# A helical minibinder against an AbrB/MazE/SpoVT family protein

The target was an AbrB/MazE/SpoVT family DNA-binding domain-containing protein from Bacillaceae: MDKKIMRVGNSLGVLLPSRYLEELDLELGDTVVVELQGDMKSIVIKNKKTAPSTDYLDRIVRNAVDKYLTELDLRK

The starting design was a minibinder of 84 residues: SLEERKRRFERLKRTVKGLIEARAEVLERQGMTERQRRATEDFRRFMNSFDDLIKEQGIFTEEVFQILEDAIENLREGLEEAEQ

Co-folded model of the target and the binder:
């Protein structure tokens, strides 16, 4: 589905299909996380309440693994 | 797909849990220190509780997979060295 960039006040915007918003459990007034993925030349929109930051989860897992391996003297 | 990533996560999780126990068995034979015992218990507990959070959120990043695969490599190398 193709959509045109449109002017919204002093900014630019694009209308999202209502079905996409319904699948993401998004309603008027909800907050989203907007991320640029420059290597893919794309923008990702996430529901802030249902999609925790991947940086946070990655850090938690890395810290747990690193601590374990370090305590066992397996980190080289 | 999400289902493929979920299956990959379950395989990696199962592998890591098995290696935790294999390493603990080796350490117990060598005289496991209290520090090593606590680290083993903490990581075992982490792997059990963390997988519910990830399954509920449905987020299986490539970074998490790479972290688990790195852990598997280090644990396997440690077991091989203990057998020499």
């Amino acid at each position: 589905m193709d959509k045109k960039i449109m002017r919204v006040g002093n900014s630019l915007g694009v209308l999202l299909p209502s079905r996409y918003l319904e699948e993401l459990d998004l309603e008027l007034g909800d907050t989203v996380v907007v991320e640029l993925q420059g290597d893919m030349k794309s923008i990702v929109i996430k529901n802030k309440k249902t999609a925790p930051s991947t940086d946070y989860l990655d850090r938690i897992v890395r810290n747990a693994v690193d601590k374990y391996l370090t305590e066992l003297d397996l980190r080289k | 797909s999400l289902e493929e990533r979920k299956r990959r996560f379950e395989r990696l999780k199962r592998t890591v849990k098995g290696l935790i126990e294999a390493r603990a068995e080796v350490l117990e034979r060598q005289g496991m220190t209290e520090r090593q015992r606590r680290a083993t218990e903490d990581f075992r507990r982490f792997m059990n509780s963390f997988d519910d959070l990830i399954k509920e959120q449905g987020i299986f990043t490539e970074e998490v997979f790479q972290i688990l695969e790195d852990a598997i490599e280090n644990l396997r190398e440690g077991l091989e060295e203990a057998e020499q």

The site was a target helix running from about T54 to L72, with a loop at either end. It offered a hydrophobic stripe, including L57, V61, V65, Y68 and L69, bordered by charged residues. The binder's second and third helices lay along this stripe, while its first reached target Y68 and L72.

Every structure and binding effect described here was predicted by computation, and none was measured. Numbered positions always refer to the binder.

## 1. Position 70

The first candidate swapped D to N at position 70, in helix 3, where the aspartate formed a salt bridge with target R75. Predicted binding was far stronger, and this became the running best.

The asparagine only grazed target R62, but the binder shifted. Binder R35 gained a hydrogen bond to the backbone of target E71 and a salt bridge with target D73, and binder Q36 met target L72. Some contacts with target T54 and D58 were lost. The benefit probably came from this reseating more than from the asparagine's own contact.

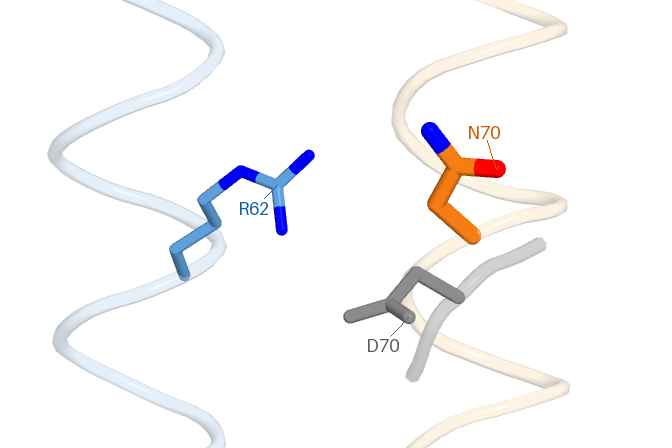
D to N at position 70 near target R62, with the old side chain gray, the new one orange and the target blue. Here and below, any dashes link polar atoms that lie close in one sampled model; the discussion ignores those that don't recur across predictions.

## 2. Position 56

Swapping E to K at position 56 reversed the charge of a helix 2 residue that brushed target K46. Predicted binding was essentially unchanged, and the running best stood. The lysine found no lasting partner and binder L53 left target P52, suggesting that neither original contact mattered much.

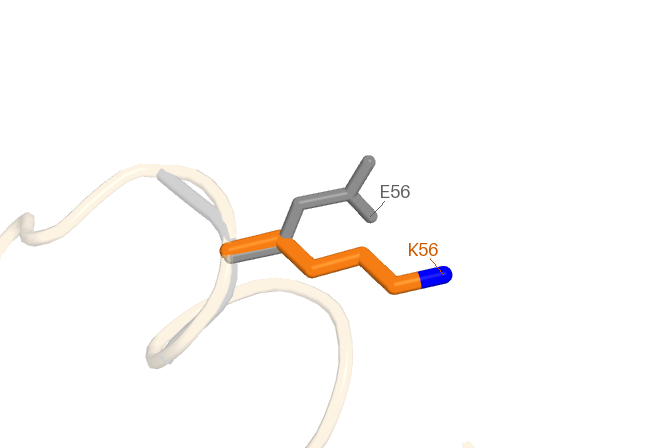
E to K at position 56, with no target residue near enough to draw.

## 3. Positions 35, 36, 39 and 70

This candidate combined R to N at position 35, Q to M at 36, A to F at 39 and N to E at 70. The first three, in helix 2, had together engaged target E71, L72 and D73, while the fourth grazed target R62. It was predicted to bind far worse and was dropped.

No reliable complex emerged. Lost salt bridges, crowding by phenylalanine or the return of an acid at position 70 could each have contributed.

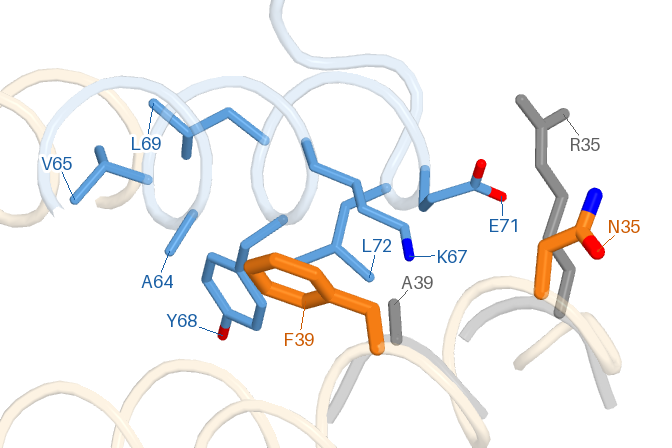
A to F at position 39 and R to N at 35, overlaid on the earlier pose near target Y68, E71 and L72.

## 4. Positions 43, 58, 59 and 82

The swaps were F to Q at position 43, G to R at 58, I to L at 59 and A to M at 82. Binder F43, in helix 2, covered target A64, V65 and Y68. The two loop residues lay by target K46 and P52, and the helix 3 alanine met target L74. Predicted binding was greatly reduced, and none was kept.

The binder could not be placed with confidence. A polar amide replacing a ring on the hydrophobic stripe was a plausible cause, though it was never tested alone.

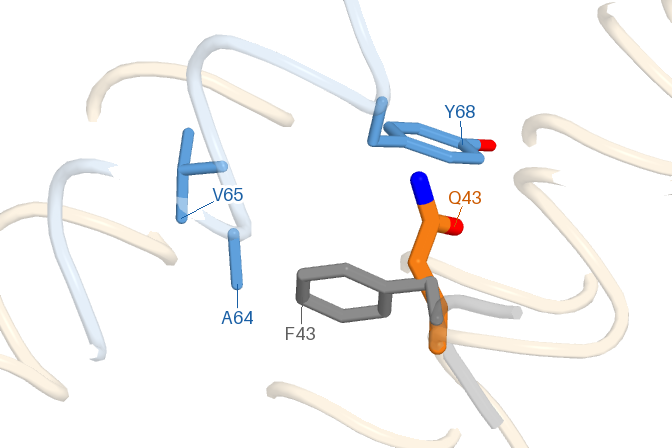
F to Q at position 43, overlaid on the earlier pose beside target A64, V65 and Y68.

## 5. Position 71

A to L at position 71 enlarged a helix 3 residue that lightly touched target V61 and V65. The candidate was far inferior by the score and was set aside.

The leucine lay against target V65, Y68 and L69, and the binder moved. It gained contacts with target L57 and I60, but binder R35 lost its hydrogen bond to target E71 and its salt bridge with target D73. The extra bulk seemed to lever the binder out of a better arrangement.

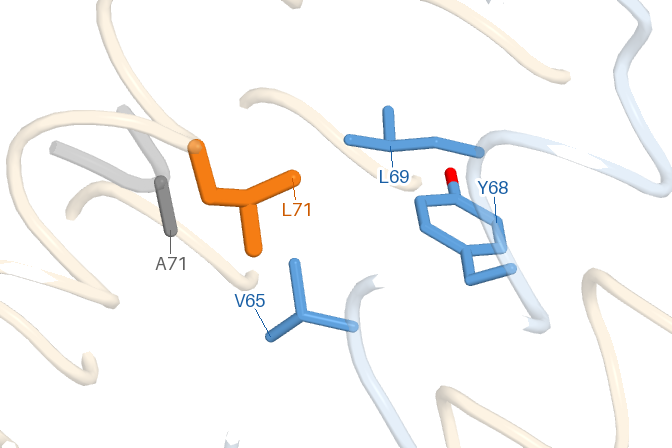
A to L at position 71, with target V65, Y68 and L69.

## 6. Positions 36, 39, 54 and 56

Helix 2 received Q to G at position 36, A to M at 39, I to D at 54 and E to Q at 56. The old residues touched target L72, E71, L57 and, faintly, K46. Predicted binding was much weaker, so the running best remained.

The model gave no dependable arrangement. Glycine may have loosened the helix, and aspartate would have been a poor neighbor for target L57.

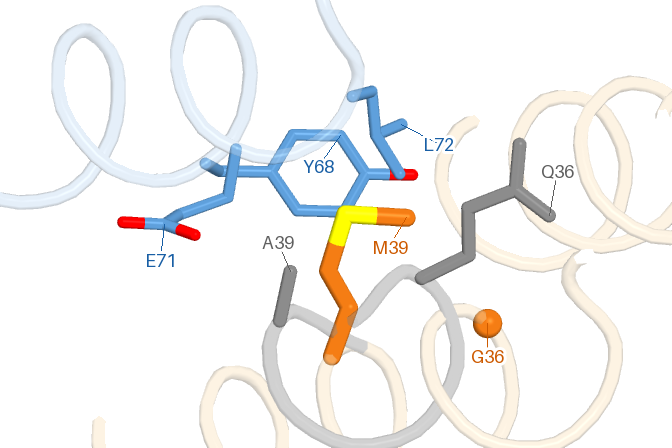
A to M at position 39 and Q to G at 36, overlaid on the earlier pose near target Y68, E71 and L72.

## 7. Position 20

In helix 1, I to V at position 20 shortened a side chain resting on target Y68. Predicted binding was about the same, and the swap was not adopted. Valine still reached that tyrosine, which apparently sufficed, although binder L27 lost touch with target L72.

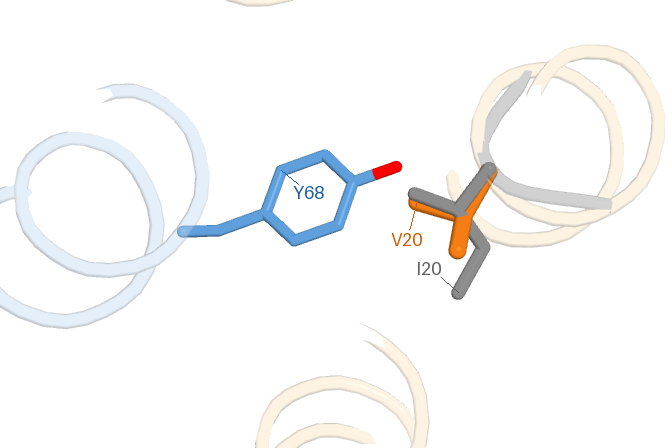
I to V at position 20, beside target Y68.

## 8. Position 46

F to H at position 46 altered a helix 2 ring that sat against target I60, V61 and A64. The swap was predicted to destabilize the complex severely and was discarded. The new contacts could not be established, but the smaller, more polar histidine was probably ill suited to a patch whose side chains offered no hydrogen bonds.

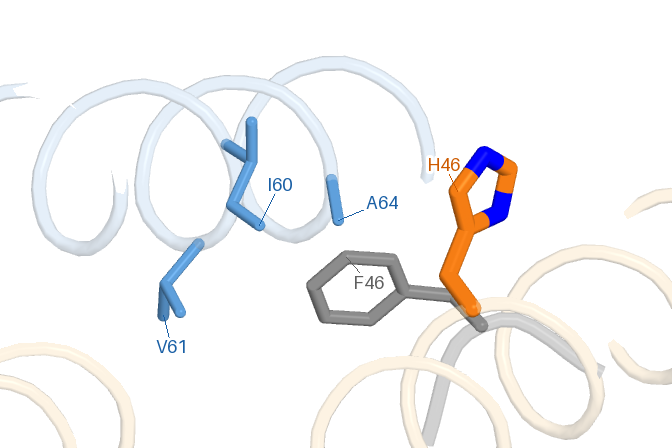
F to H at position 46, overlaid on the earlier pose beside target I60, V61 and A64.

## 9. Position 59

I to V at position 59 trimmed a loop residue that leaned on target P52. The candidate was about level by the score, and the running best stayed. Valine merely skimmed target K46, and binder L53 also left target P52, so this edge of the interface appeared forgiving.

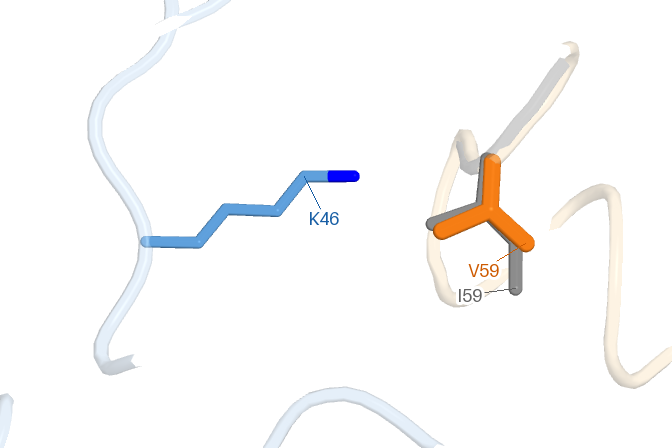
I to V at position 59, near target K46.

## 10. Position 35

R to K at position 35 replaced the helix 2 arginine that paired with target E71 and D73 and hydrogen-bonded to the former's backbone. Predicted binding was practically unchanged, and arginine was retained.

Lysine kept the packing against target E71 and the salt bridge with target D73, while binder D42 came near the like-charged target E71. A long, positive side chain seemed to supply most of what was needed.

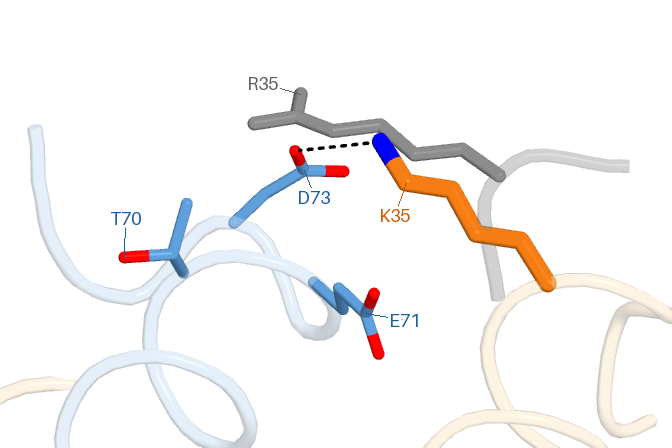
R to K at position 35, with target T70, E71 and D73.

## 11. Positions 20, 23, 59 and 74

This candidate carried I to V at position 20, R to Y at 23, I to L at 59 and N to D at 74. The isoleucines touched target Y68 and P52. Binder R23, in helix 1, only brushed target Y68 and L72, as binder N74, in helix 3, did target R62, V65, L69 and R75. Predicted binding was improved, and all four swaps entered the running best.

The tyrosine lay against target L72 and L74, and the aspartate met target V65 and formed a salt bridge with target R75. Valine and leucine preserved the old contacts, while binder L27 left target L72. The ring and the charge pair were the likeliest contributors, but neither was isolated.

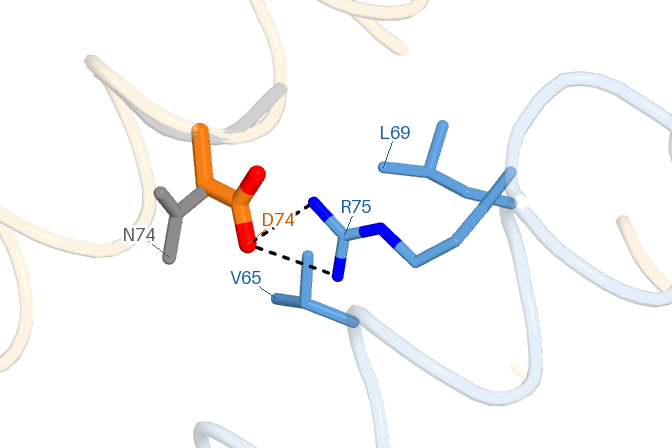
N to D at position 74, with target V65, L69 and R75.

## 12. Positions 50, 59, 63 and 75

Next came F to M at position 50, L to F at 59, E to W at 63 and L to F at 75. Running from helix 2 into helix 3, the old residues contacted target V61, P52, T54, and V65 with Y68, respectively. The candidate was predicted to bind much worse and was dropped. Its placement was uncertain, though three larger aromatic side chains might have overfilled the interface.

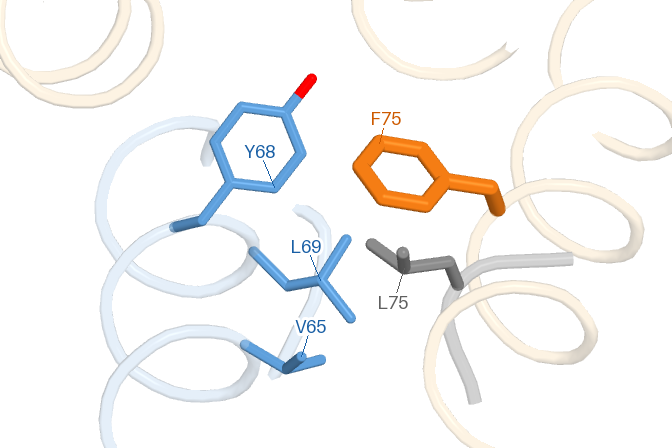
L to F at position 75, overlaid on the earlier pose beside target V65, Y68 and L69.

## 13. Positions 42, 46, 50 and 67

The swaps were D to W at position 42, F to R at both 46 and 50, and I to N at 67. Binder D42 scarcely reached target K67, whereas the other three, from helices 2 and 3, converged on target V61 and its neighbors. Predicted binding was far weaker, and the running best held.

No trustworthy structure resulted. Surrounding a hydrophobic patch with charged and polar groups, which are costly to bury, was the probable reason.

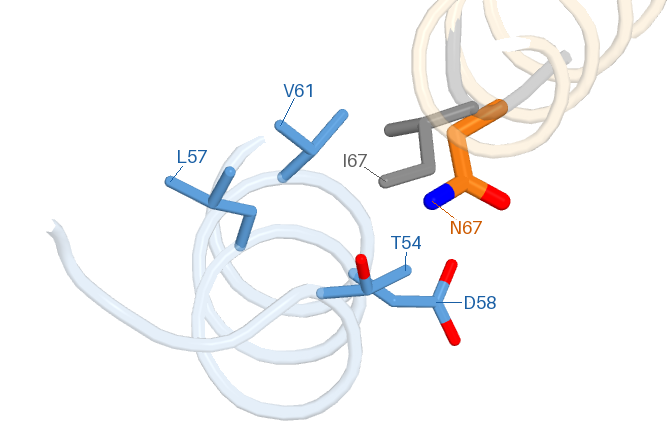
I to N at position 67, overlaid on the earlier pose near target T54, L57, D58 and V61.

## 14. Positions 23, 50, 59 and 71

This candidate joined Y to W at position 23, F to Y at 50, L to V at 59 and A to N at 71. The tyrosine had covered target L72 and L74, the phenylalanine target V61 and the leucine target P52, while the alanine grazed target V61 and V65. It was greatly inferior by the score and was not kept.

With the geometry unresolved, contacts could not explain the result. Asparagine at position 71 was one suspect, since leucine had also fared badly there.

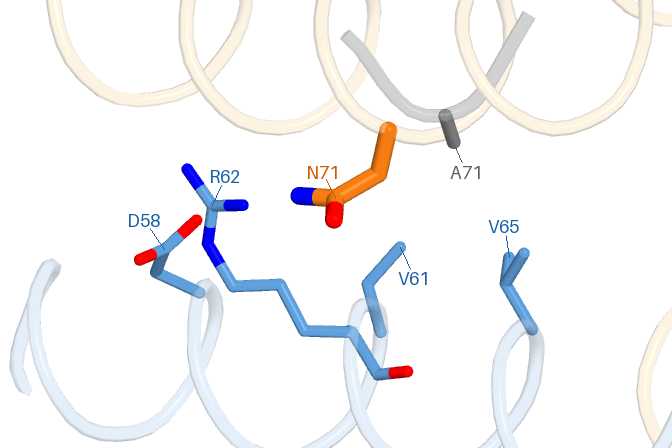
A to N at position 71, overlaid on the earlier pose near target D58, V61, R62 and V65.

## 15. Positions 17, 57, 78 and 79

The swaps were K to L at position 17, Q to H at 57, G to T at 78 and L to F at 79. The helix 1 lysine had no stable target contact, and the helix 2 glutamine touched target P52. In helix 3, the glycine skimmed target L69 and L74, and the leucine met target L69. Predicted binding was stronger, making this the running best.

Threonine and phenylalanine both nestled against target L69 and L74, the former also hydrogen-bonding to target R75 and the latter reaching target Y68. Histidine spanned target A51 and P52, while binder L17 stayed off the interface. Binder D74 left target V65 and neared the like-charged target D66. Fuller hydrophobic coverage probably outweighed that cost, though no single swap could be credited.

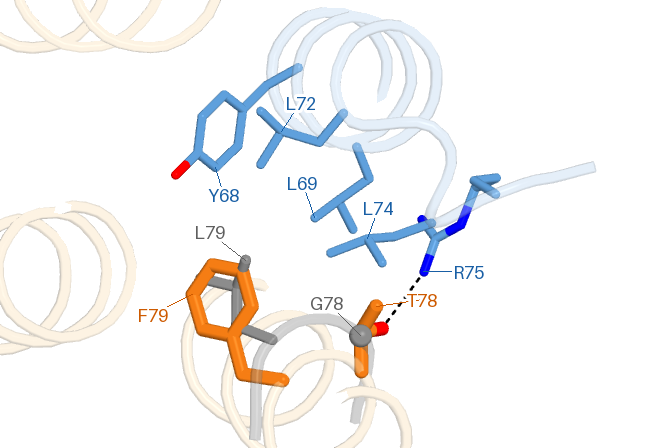
L to F at position 79 and G to T at 78, with target Y68, L69, L74 and R75.

## 16. Positions 20, 57, 78 and 79

This candidate made V to I at position 20, H to P at 57, T to G at 78 and F to L at 79. The histidine had touched target A51 and P52, and the others together engaged target Y68, L69, L74 and R75. Predicted binding was sharply reduced, and the swaps were discarded.

Isoleucine kept its hold on target Y68, but glycine hardly reached target L74, and proline and leucine made no persistent contact. Binder F50 and I54 also left target L57. Proline may have distorted the end of helix 2 while the smaller helix 3 residues uncovered the stripe.

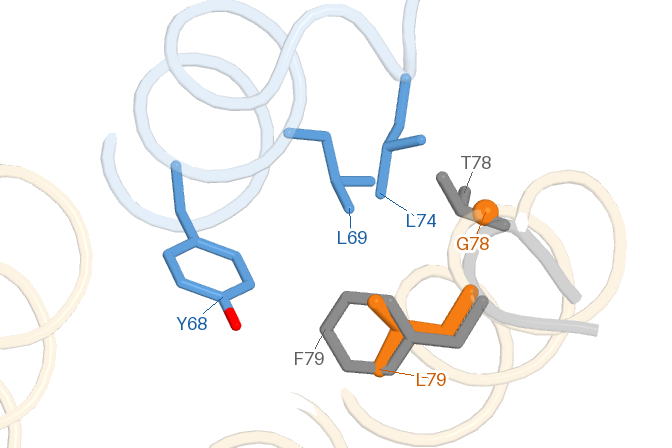
F to L at position 79 and T to G at 78, with target Y68, L69 and L74.

## 17. Position 54

I to Y at position 54 changed a helix 2 residue resting against target L57. The candidate was predicted to bind worse, and isoleucine stayed. Tyrosine still touched target L57, but binder F50 no longer did, and binder R35 lost its hydrogen bond to target E71. The larger ring probably disturbed the fit along the helix.

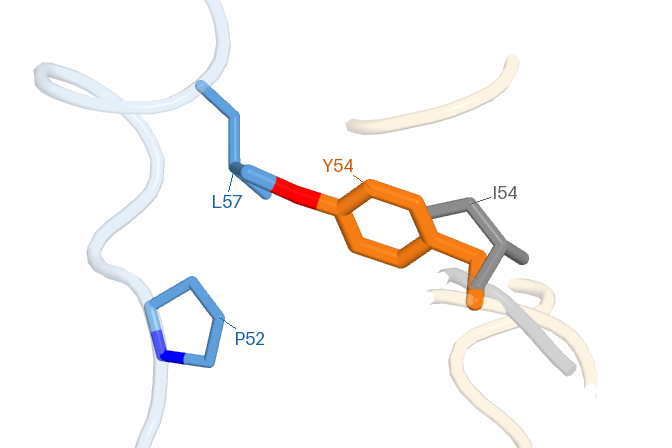
I to Y at position 54, with target P52 and L57.

## The resulting design

The overall best was candidate 15: SLEERKRRFERLKRTVLGLVEAYAEVLERQGMTERQRRATEDFRRFMNSFDDLIKEHGLFTEEVFQILENAIEDLRETFEEAEQ

It carried the swaps of candidates 1, 11 and 15, had a confidently modelled interface, and was predicted to bind far better than the starting design.

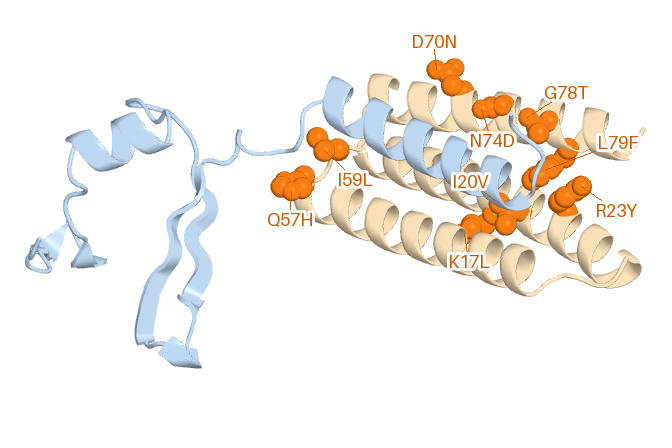
The final complex, with the target pale blue, the binder pale orange and side chains that differ from the start as orange spheres.

## What the target wants from a binder

The predictions favored continuous hydrophobic cover of the target helix, with binder F43, F46, F50, I67 and L75 along its stripe. Of these, only position 46 was tested alone, and it strongly preferred phenylalanine to histidine. Around target L69, L72 and L74, the favored combinations placed aromatic rings at positions 23 and 79 and threonine at 78.

At the rim, they favored a long positive side chain at position 35, facing target E71 and D73, and asparagine over aspartate at 70. Aspartate at position 74 paired with target R75 as part of an improved combination. Positions 20 and 59 accepted similar aliphatic residues, and 56 accepted either charge.

The predictions argued against polar or charged groups on the stripe and, less directly, against introducing glycine or proline into the contacting helices. They also preferred alanine at position 71 and isoleucine at 54, where bulkier side chains reached the target but cost contacts elsewhere.